# A nanobody against a 2'-5' RNA ligase family protein

The starting design is a nanobody that rests all three CDR loops on its target, a 2'-5' RNA ligase family protein. All structures and binding effects here are computed, and none has been tested experimentally.

Target: MSQRPDKFTDRLFFALRPDAAALASIQAACERLRAEQGLLGQPLKAEDLHITLHHLGDFVRFPTALADKAMAAAATVAAPAFEITLDQAASFKRRTVKNQPCVLLAGGAGLAALKAFHGQLSAALKAVDLYRYASFTPHLTLLHDAIAVEQQPVEPIRWAADEFVLVNTRLGTAEHEVLGRWPLAQQ

Starting nanobody: QVQLVESGGGSVQAGGSLRLSCAASGYVDSLIAMGWFRQAPGKEREGVAALSLFSGSTYYADSVKGRFTVSLDNAKNTVYLQMNSLKPEDTALYYCAAKDLENSESDFWEDPDYWGQGTQVTVSA

Computed backbone of the complex, before any changes:
Amino acid sequence: MSQRPDKFTDRLFFALRPDAAALASIQAACERLRAEQGLLGQPLKAEDLHITLHHLGDFVRFPTALADKAMAAAATVAAPAFEITLDQAASFKRRTVKNQPCVLLAGGAGLAALKAFHGQLSAALKAVDLYRYASFTPHLTLLHDAIAVEQQPVEPIRWAADEFVLVNTRLGTAEHEVLGRWPLAQQ
Amino acid sequence: QVQLVESGGGSVQAGGSLRLSCAASGYVDSLIAMGWFRQAPGKEREGVAALSLFSGSTYYADSVKGRFTVSLDNAKNTVYLQMNSLKPEDTALYYCAAKDLENSESDFWEDPDYWGQGTQVTVSA
């Protein structure tokens, strides 16, 4: 059992969110995978479906100074809108974790643009000393389950990424707050 | 498939110091926190210290504040626990743990996603 010196209360991350049509398609794909693969995990709620760009941290109180720096960095990003395609399902197999994330993986022609945008956001964050080197495998988590799904094609789900958001999640209640949103430019 | 490997445990007299290391390897891209738990014989495992990998923010149990320091070598994905002014009550098996971004329903203290094998720290009176 873990001991909690101070309980974490806030989780901050940058994300891309699906549009309404994509959300419906994602939920349908999740239901199909659950039926076909015999998955028992509970699907994530629609409001929790996202592609994480950067996780900034878990905090014992809202990190006002860090959030201000992150929002200032985000405001400097000027990037074109691009298409997101989710076209494969897989589990991220983790040896020491009982339940594995089952995800949709980004792919298709828009993947290069997504990775380029991630690089731009990373550079902006580095300029304000909010940087950790990490490779980027863009994905959207559907659920967690003990049964691992082998990587396989799914009917492609597409939407236009025309904004990105900074989200604060209140740990314990799972309430989400959008702290900021920034458009991606039509070019 | 993240692996955590601890080192640096051992025996020391009260008032002494030890430094524990925890190297993370494998799919480390989604790790968001790393830190340390300990378990003394006959007691429940308890949180000791944690570090947010992106922000560098650190967190400590009250019993170790001012004596222990957690730090990160980001280039090596290695977290250290510097333990100073050690007391006999610090004797325990010390575990490295890590939290994955993909487990969004809990925090590091409640439900770490990865565990090391543990390294023994023994403090003699």
């Amino acid at each position: 059992m873990s001991q909690r010196p101070d309980k974490f209360t806030d989780r901050l991350f940058f994300a891309l969110r699906p549009d309404a049509a994509a959300l419906a398609s994602i939920q349908a794909a999740c239901e199909r995978l659950r039926a076909e693969q015999g998955l028992l995990g509970q699907p994530l709620k629609a409001e929790d479906l996202h592609i994480t760009l950067h996780h900034l941290g878990d905090f014992v109180r809202f990190p006002t100074a860090l959030a201000d720096k992150a929002m200032a960095a985000a405001a400097t990003v000027a990037a074109p809108a691009f298409e997101i395609t989710l076209d494969q399902a897989a589990s991220f197999k983790r040896r020491t974790v009982k339940n594995q994330p089952c995800v949709l993986l980004a792919g298709g022609a828009g993947l290069a643009a997504l990775k380029a945008f991630h690089g731009q956001l990373s550079a902006a964050l580095k300029a304000v000393d909010l940087y950790r080197y990490a490779s980027f495998t863009p994905h959207l988590t559907l659920l967690h389950d003990a049964i691992a799904v082998e990587q396989q094609p799914v009917e492609p789900i597409r939407w236009a990424a025309d904004e990105f958001v900074l989200v604060n999640t209140r740990l314990g209640t799972a309430e989400h707050e959008v702290l900021g949103r920034w458009p991606l430019a039509q070019q | 498939q993240v692996q955590l490997v601890e080192s640096g445990g051992g025996s020391v007299q009260a008032g002494g110091s030890l430094r524990l290391s925890c190297a993370a390897s494998g799919y480390v891209d989604s790790l968001i926190a790393m830190g340390w738990f300990r378990q003394a014989p006959g007691k429940e495992r308890e949180g000791v210290a944690a570090l947010s990998l992106f922000s560098g923010s650190t967190y400590y149990a009250d019993s170790v504040k001012g004596r222990f320091t957690v730090s990160l070598d980001n280039a090596k994905n290695t977290v250290y626990l510097q333990m100073n002014s050690l007391k006999p009550e610090d004797t325990a098996l010390y575990y490295c743990a890590a939290k994955d971004l993909e487990n969004s329903e809990s925090d590091f203290w409640e439900d770490p996603d990865y565990w090391g094998q543990g390294t023994q720290v023994t403090v003699s009176a």

Numbering is sequential along each chain, not by an antibody scheme. In CDR2, Phe54 lies against target His55, Leu56 and the loop from Leu130 to Arg132. In CDR3, Asp100 forms a salt bridge with target Arg94, and Trp109 meets target Pro5 and Phe8.

## Round 1

Is L31I+S106R predicted to hold the target more firmly than the starting design?

Result: No, about as firmly. CDR1's Leu31 only grazes target Arg132, and isoleucine finds no lasting partner. In CDR3, Arg106 loses serine's backbone hydrogen bond to target Arg11. The start remains the running best.

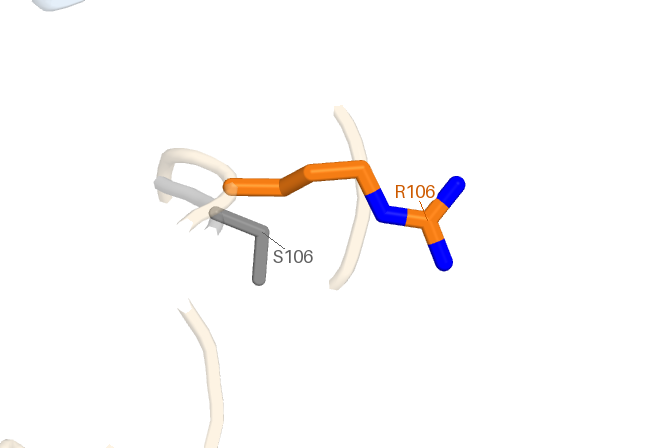
S106R, with no target residue near enough to draw; close-ups show old side chains in gray, new ones in orange and target residues in blue. In every panel, a dashed line is a polar contact in that particular model; the description keeps to bonds found in a majority of the models.

## Round 2

Would F54L improve predicted binding?

Result: No, it is a setback. The binder's Phe54 ring lies against target His55, Leu56 and Tyr131, among others. With leucine the nanobody cannot be placed reliably, so contacts cannot explain the loss.

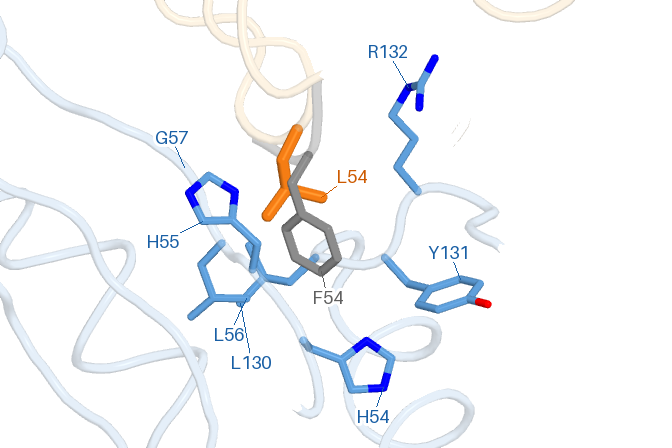
F54L beside target His55, Leu56, Leu130, Tyr131 and Arg132.

## Round 3

Is W109L+E110W worth pursuing for binding?

Result: No, it is predicted to bind worse. In CDR3, Trp109 covers target Pro5 and Phe8 and hydrogen-bonds to the Asp6 backbone, while Glu110 brushes target Arg4. The variant has no dependable pose. Losing the indole ring is a plausible cause, but neither swap is isolated.

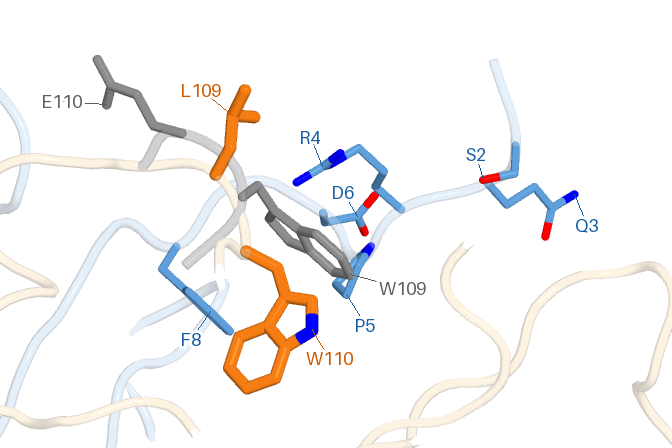
W109L+E110W near target Arg4, Pro5, Asp6 and Phe8.

## Round 4

How does S52W+E105D rank against the running best in predicted binding?

Result: Far above it, and both swaps carry forward. CDR2's Ser52 hardly reaches the target, whereas tryptophan spans target Phe8, His55, Gly57 and Asp58. In CDR3, Glu105 sits near the like charge of target Asp48; the shorter Asp105 instead makes a backbone hydrogen bond to target Arg11. Fuller packing and less repulsion may both contribute.

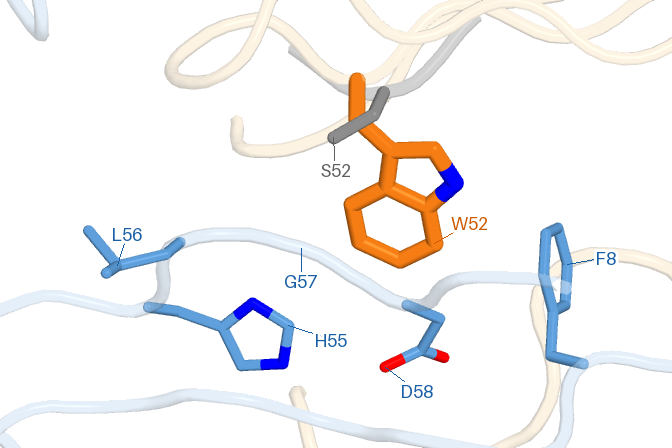
S52W among target Phe8, His55, Gly57 and Asp58.

## Round 5

What affinity change is expected for L31D+W109R?

Result: A large decrease. Binder Leu31 only skims target Arg132, but Trp109 rests on target Pro5 and Phe8, a nonpolar patch that probably suits arginine poorly. Without a trustworthy pose, either new charge could be responsible.

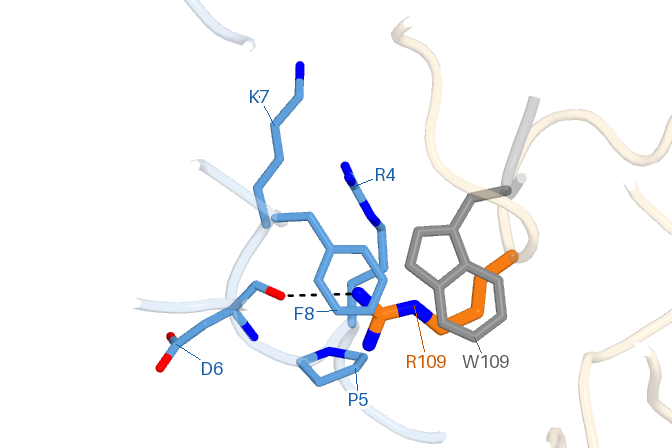
W109R beside the target stretch from Arg4 to Phe8.

## Round 6

Does F54M+S106G leave the target bound more firmly in the model?

Result: Yes, more firmly, and it becomes the running best. Flexible Met54 keeps phenylalanine's current contacts with target His54 and Leu56 and adds the hydrophobic Leu125 and Leu130. Binder Gly106 preserves the backbone hydrogen bond to target Arg11. The credit cannot be divided between them.

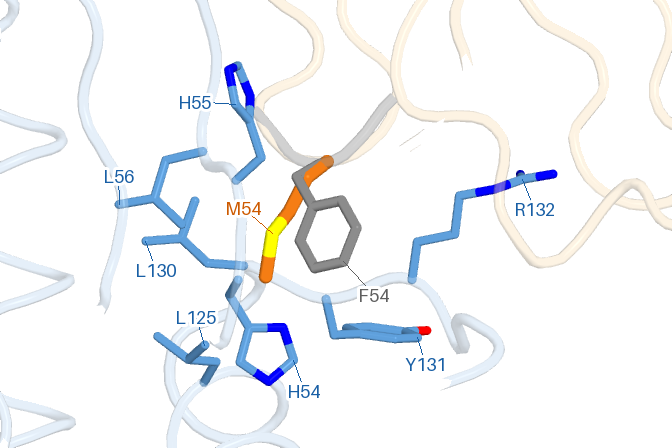
F54M among target His54, Leu56, Leu125 and Leu130.

## Round 7

Would moving to I32N+N103W improve modeled binding?

Result: No, it is a large setback. CDR1's Asn32 keeps isoleucine's contact with target His55 and adds a hydrogen bond. CDR3's Trp103 gains target Phe92 and Arg94 but loses asparagine's hydrogen bond to His144. Added polarity at 32 or bulk at 103 may outweigh the new contacts.

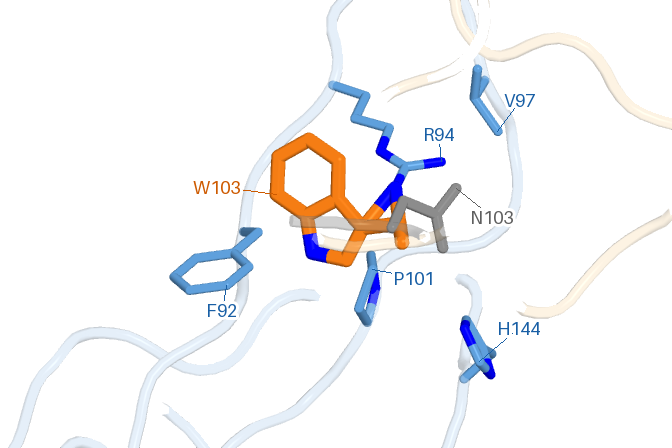
N103W near target Phe92, Arg94, Pro101 and His144.

## Round 8

Is W52S+M54Y worth pursuing?

Result: No, it is predicted to bind far worse. Ser52 retains a hydrogen bond to the target's Asp58 backbone but gives up tryptophan's broad packing. Tyr54 trades target His54, Leu125 and Leu130 for His55 and Arg132. Alongside round 4, this suggests that Trp52 matters, though tyrosine may share the blame.

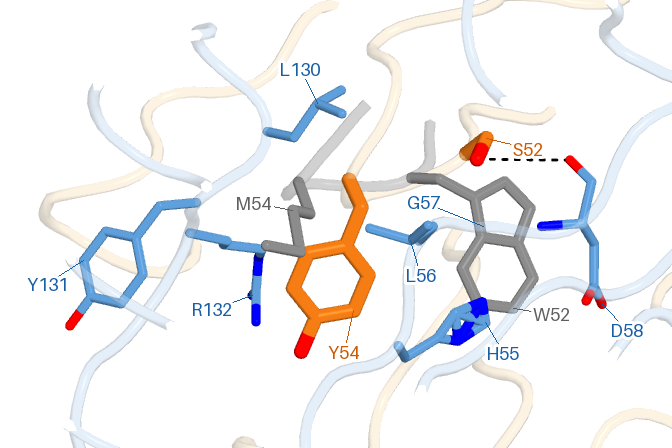
W52S+M54Y beside target His55, Leu56, Asp58 and Arg132.

## Round 9

Where does D111N+P112F rank in predicted binding?

Result: Far below the running best. CDR3's Asp111 and Pro112 lightly touch target Asn99 and Thr96, and their replacements make no stable contact. That hardly explains such a drop. The loop's shape may shift, since binder Asn103 also loses its bond to target His144.

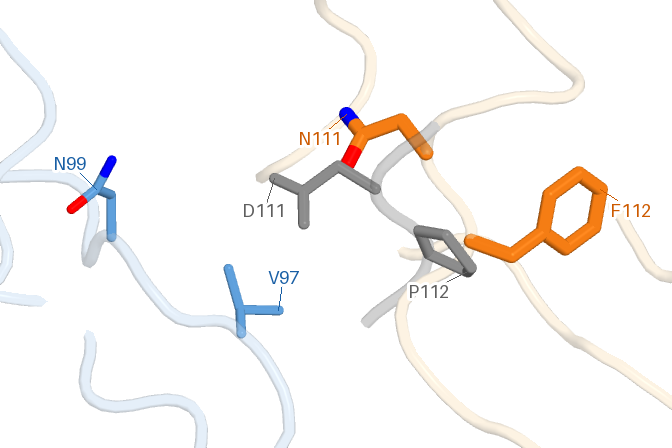
D111N+P112F near target Val97 and Asn99.

## Round 10

What is the expected affinity change for S55T+G106S?

Result: None to speak of, so neither swap is kept. In CDR2, Thr55 settles against target Leu66, which serine only grazes. Binder residue 106 bonds to target Arg11 through its backbone as either glycine or serine.

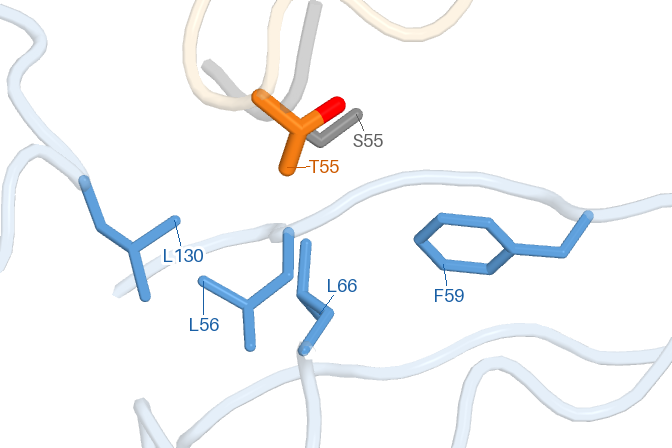
S55T among target Leu56, Phe59, Leu66 and Leu130.

## Round 11

Is N103L+D113N predicted to grip more firmly than the running best?

Result: No, about as firmly, and it is set aside. Leu103 exchanges the hydrogen bond to target His144 for contact with Arg94. Further along CDR3, Asn113 loses aspartate's contact with that same arginine. Gains and losses may cancel.

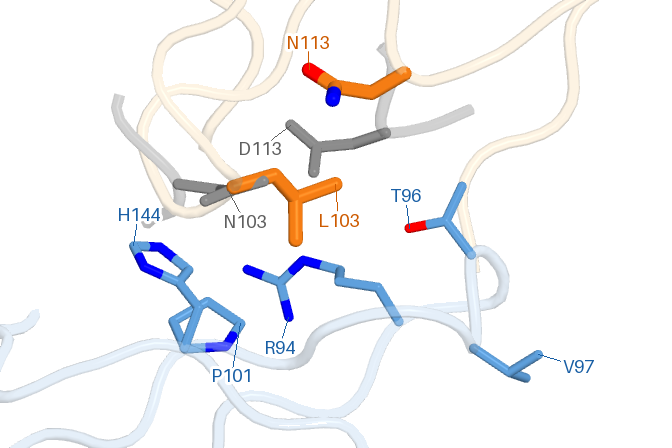
N103L+D113N near target Arg94, Thr96, Pro101 and His144.

## Round 12

Would E102Q+N103L be an improvement in computed binding?

Result: No, a setback. CDR3's Gln102 stays on target Phe92 but leaves Arg94, and Leu103 again lacks the bond to target His144. Because leucine also appears in the neutral round 11, suspicion falls on removing the negative charge beside the arginine.

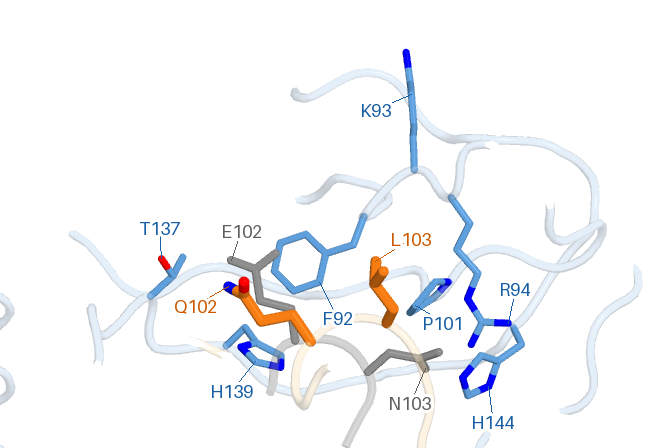
E102Q+N103L beside target Phe92, Arg94, Pro101 and His144.

## Round 13

Is N103V worth pursuing?

Result: Not for binding, which is predicted to stay about the same, so Asn103 remains. Valine trades target Pro101 for Arg94 and Val97, and its backbone takes over the hydrogen bond to target His144.

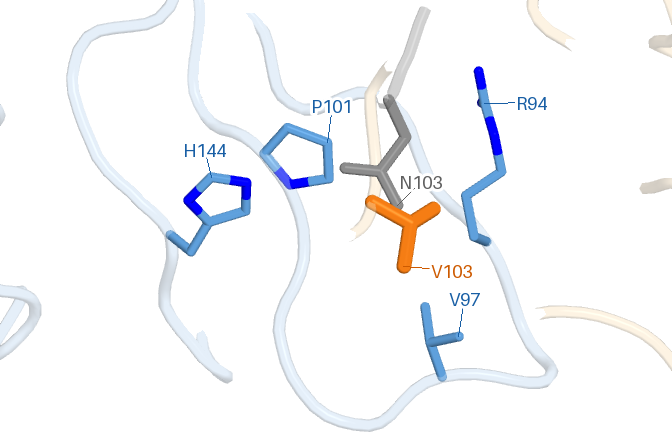
N103V among target Arg94, Val97, Pro101 and His144.

## Round 14

How should M54A rank in modeled binding?

Result: Above the running best, which it replaces. Alanine gives up methionine's packing against target His54, Leu56, Leu125 and Leu130, so local contacts do not explain the gain. The nanobody may settle differently: its Phe37 and Tyr59 now reach target Ser2 and Pro5, and its Asp62 forms a salt bridge with target Lys7.

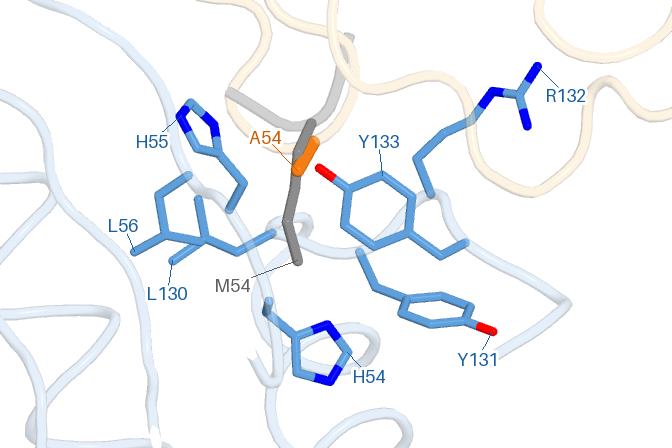
M54A near target His54, His55, Leu56, Leu130 and Tyr131.

## Round 15

What change in affinity is expected from S55H+D100E?

Result: A large decrease. Binder His55 keeps serine's hydrogen bond to the target's Leu56 backbone and adds Phe59 and Leu66, while Glu100 preserves the salt bridge to target Arg94. These contacts reveal no cause, but the larger side chains may displace the nanobody, whose Phe37 and Tyr59 lose their new partners.

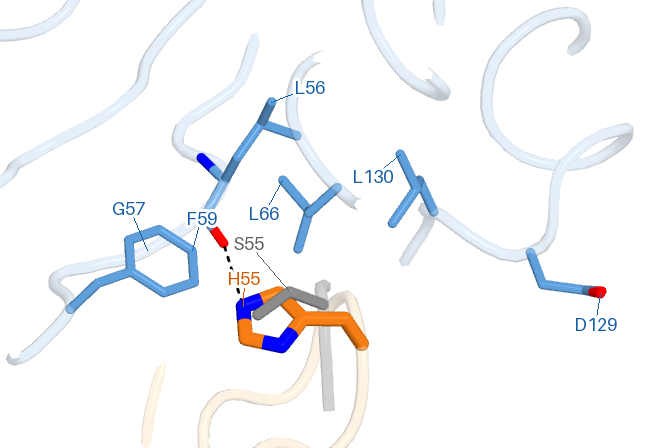
S55H beside target Leu56, Phe59, Leu66 and Leu130.

## What does this target want from a binder?

The best design comes from round 14. It carries S52W+F54A+E105D+S106G and is predicted to bind far better than the start, with a confidently modeled interface.

Final nanobody: QVQLVESGGGSVQAGGSLRLSCAASGYVDSLIAMGWFRQAPGKEREGVAALWLASGSTYYADSVKGRFTVSLDNAKNTVYLQMNSLKPEDTALYYCAAKDLENSDGDFWEDPDYWGQGTQVTVSA

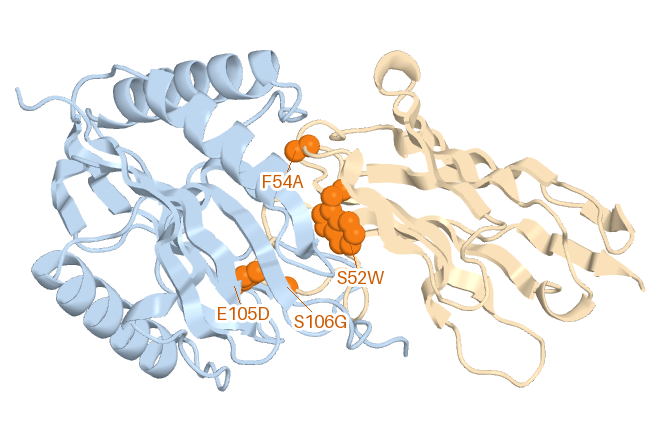
The final complex, with the target pale blue, the binder pale orange and side chains changed from the start as orange spheres.

The predictions favor tryptophans at binder positions 52 and 109, both against target Phe8, although neither is changed alone. They also favor keeping acidic Asp100, Glu102 and Asp113 around target Arg94, with Asp105 offering its backbone to target Arg11.

At binder position 54, alanine is preferred to methionine, yet leucine fares worse than phenylalanine in the starting design, so smaller is not always better. Position 103 accepts asparagine or valine.

The models disfavor replacing either tryptophan, replacing Asp111 and Pro112 together, and the pairs I32N+N103W and S55H+D100E. Both pairs add local contacts while predicted binding falls sharply, so the fit of the whole interface appears to matter more than the reach of one side chain.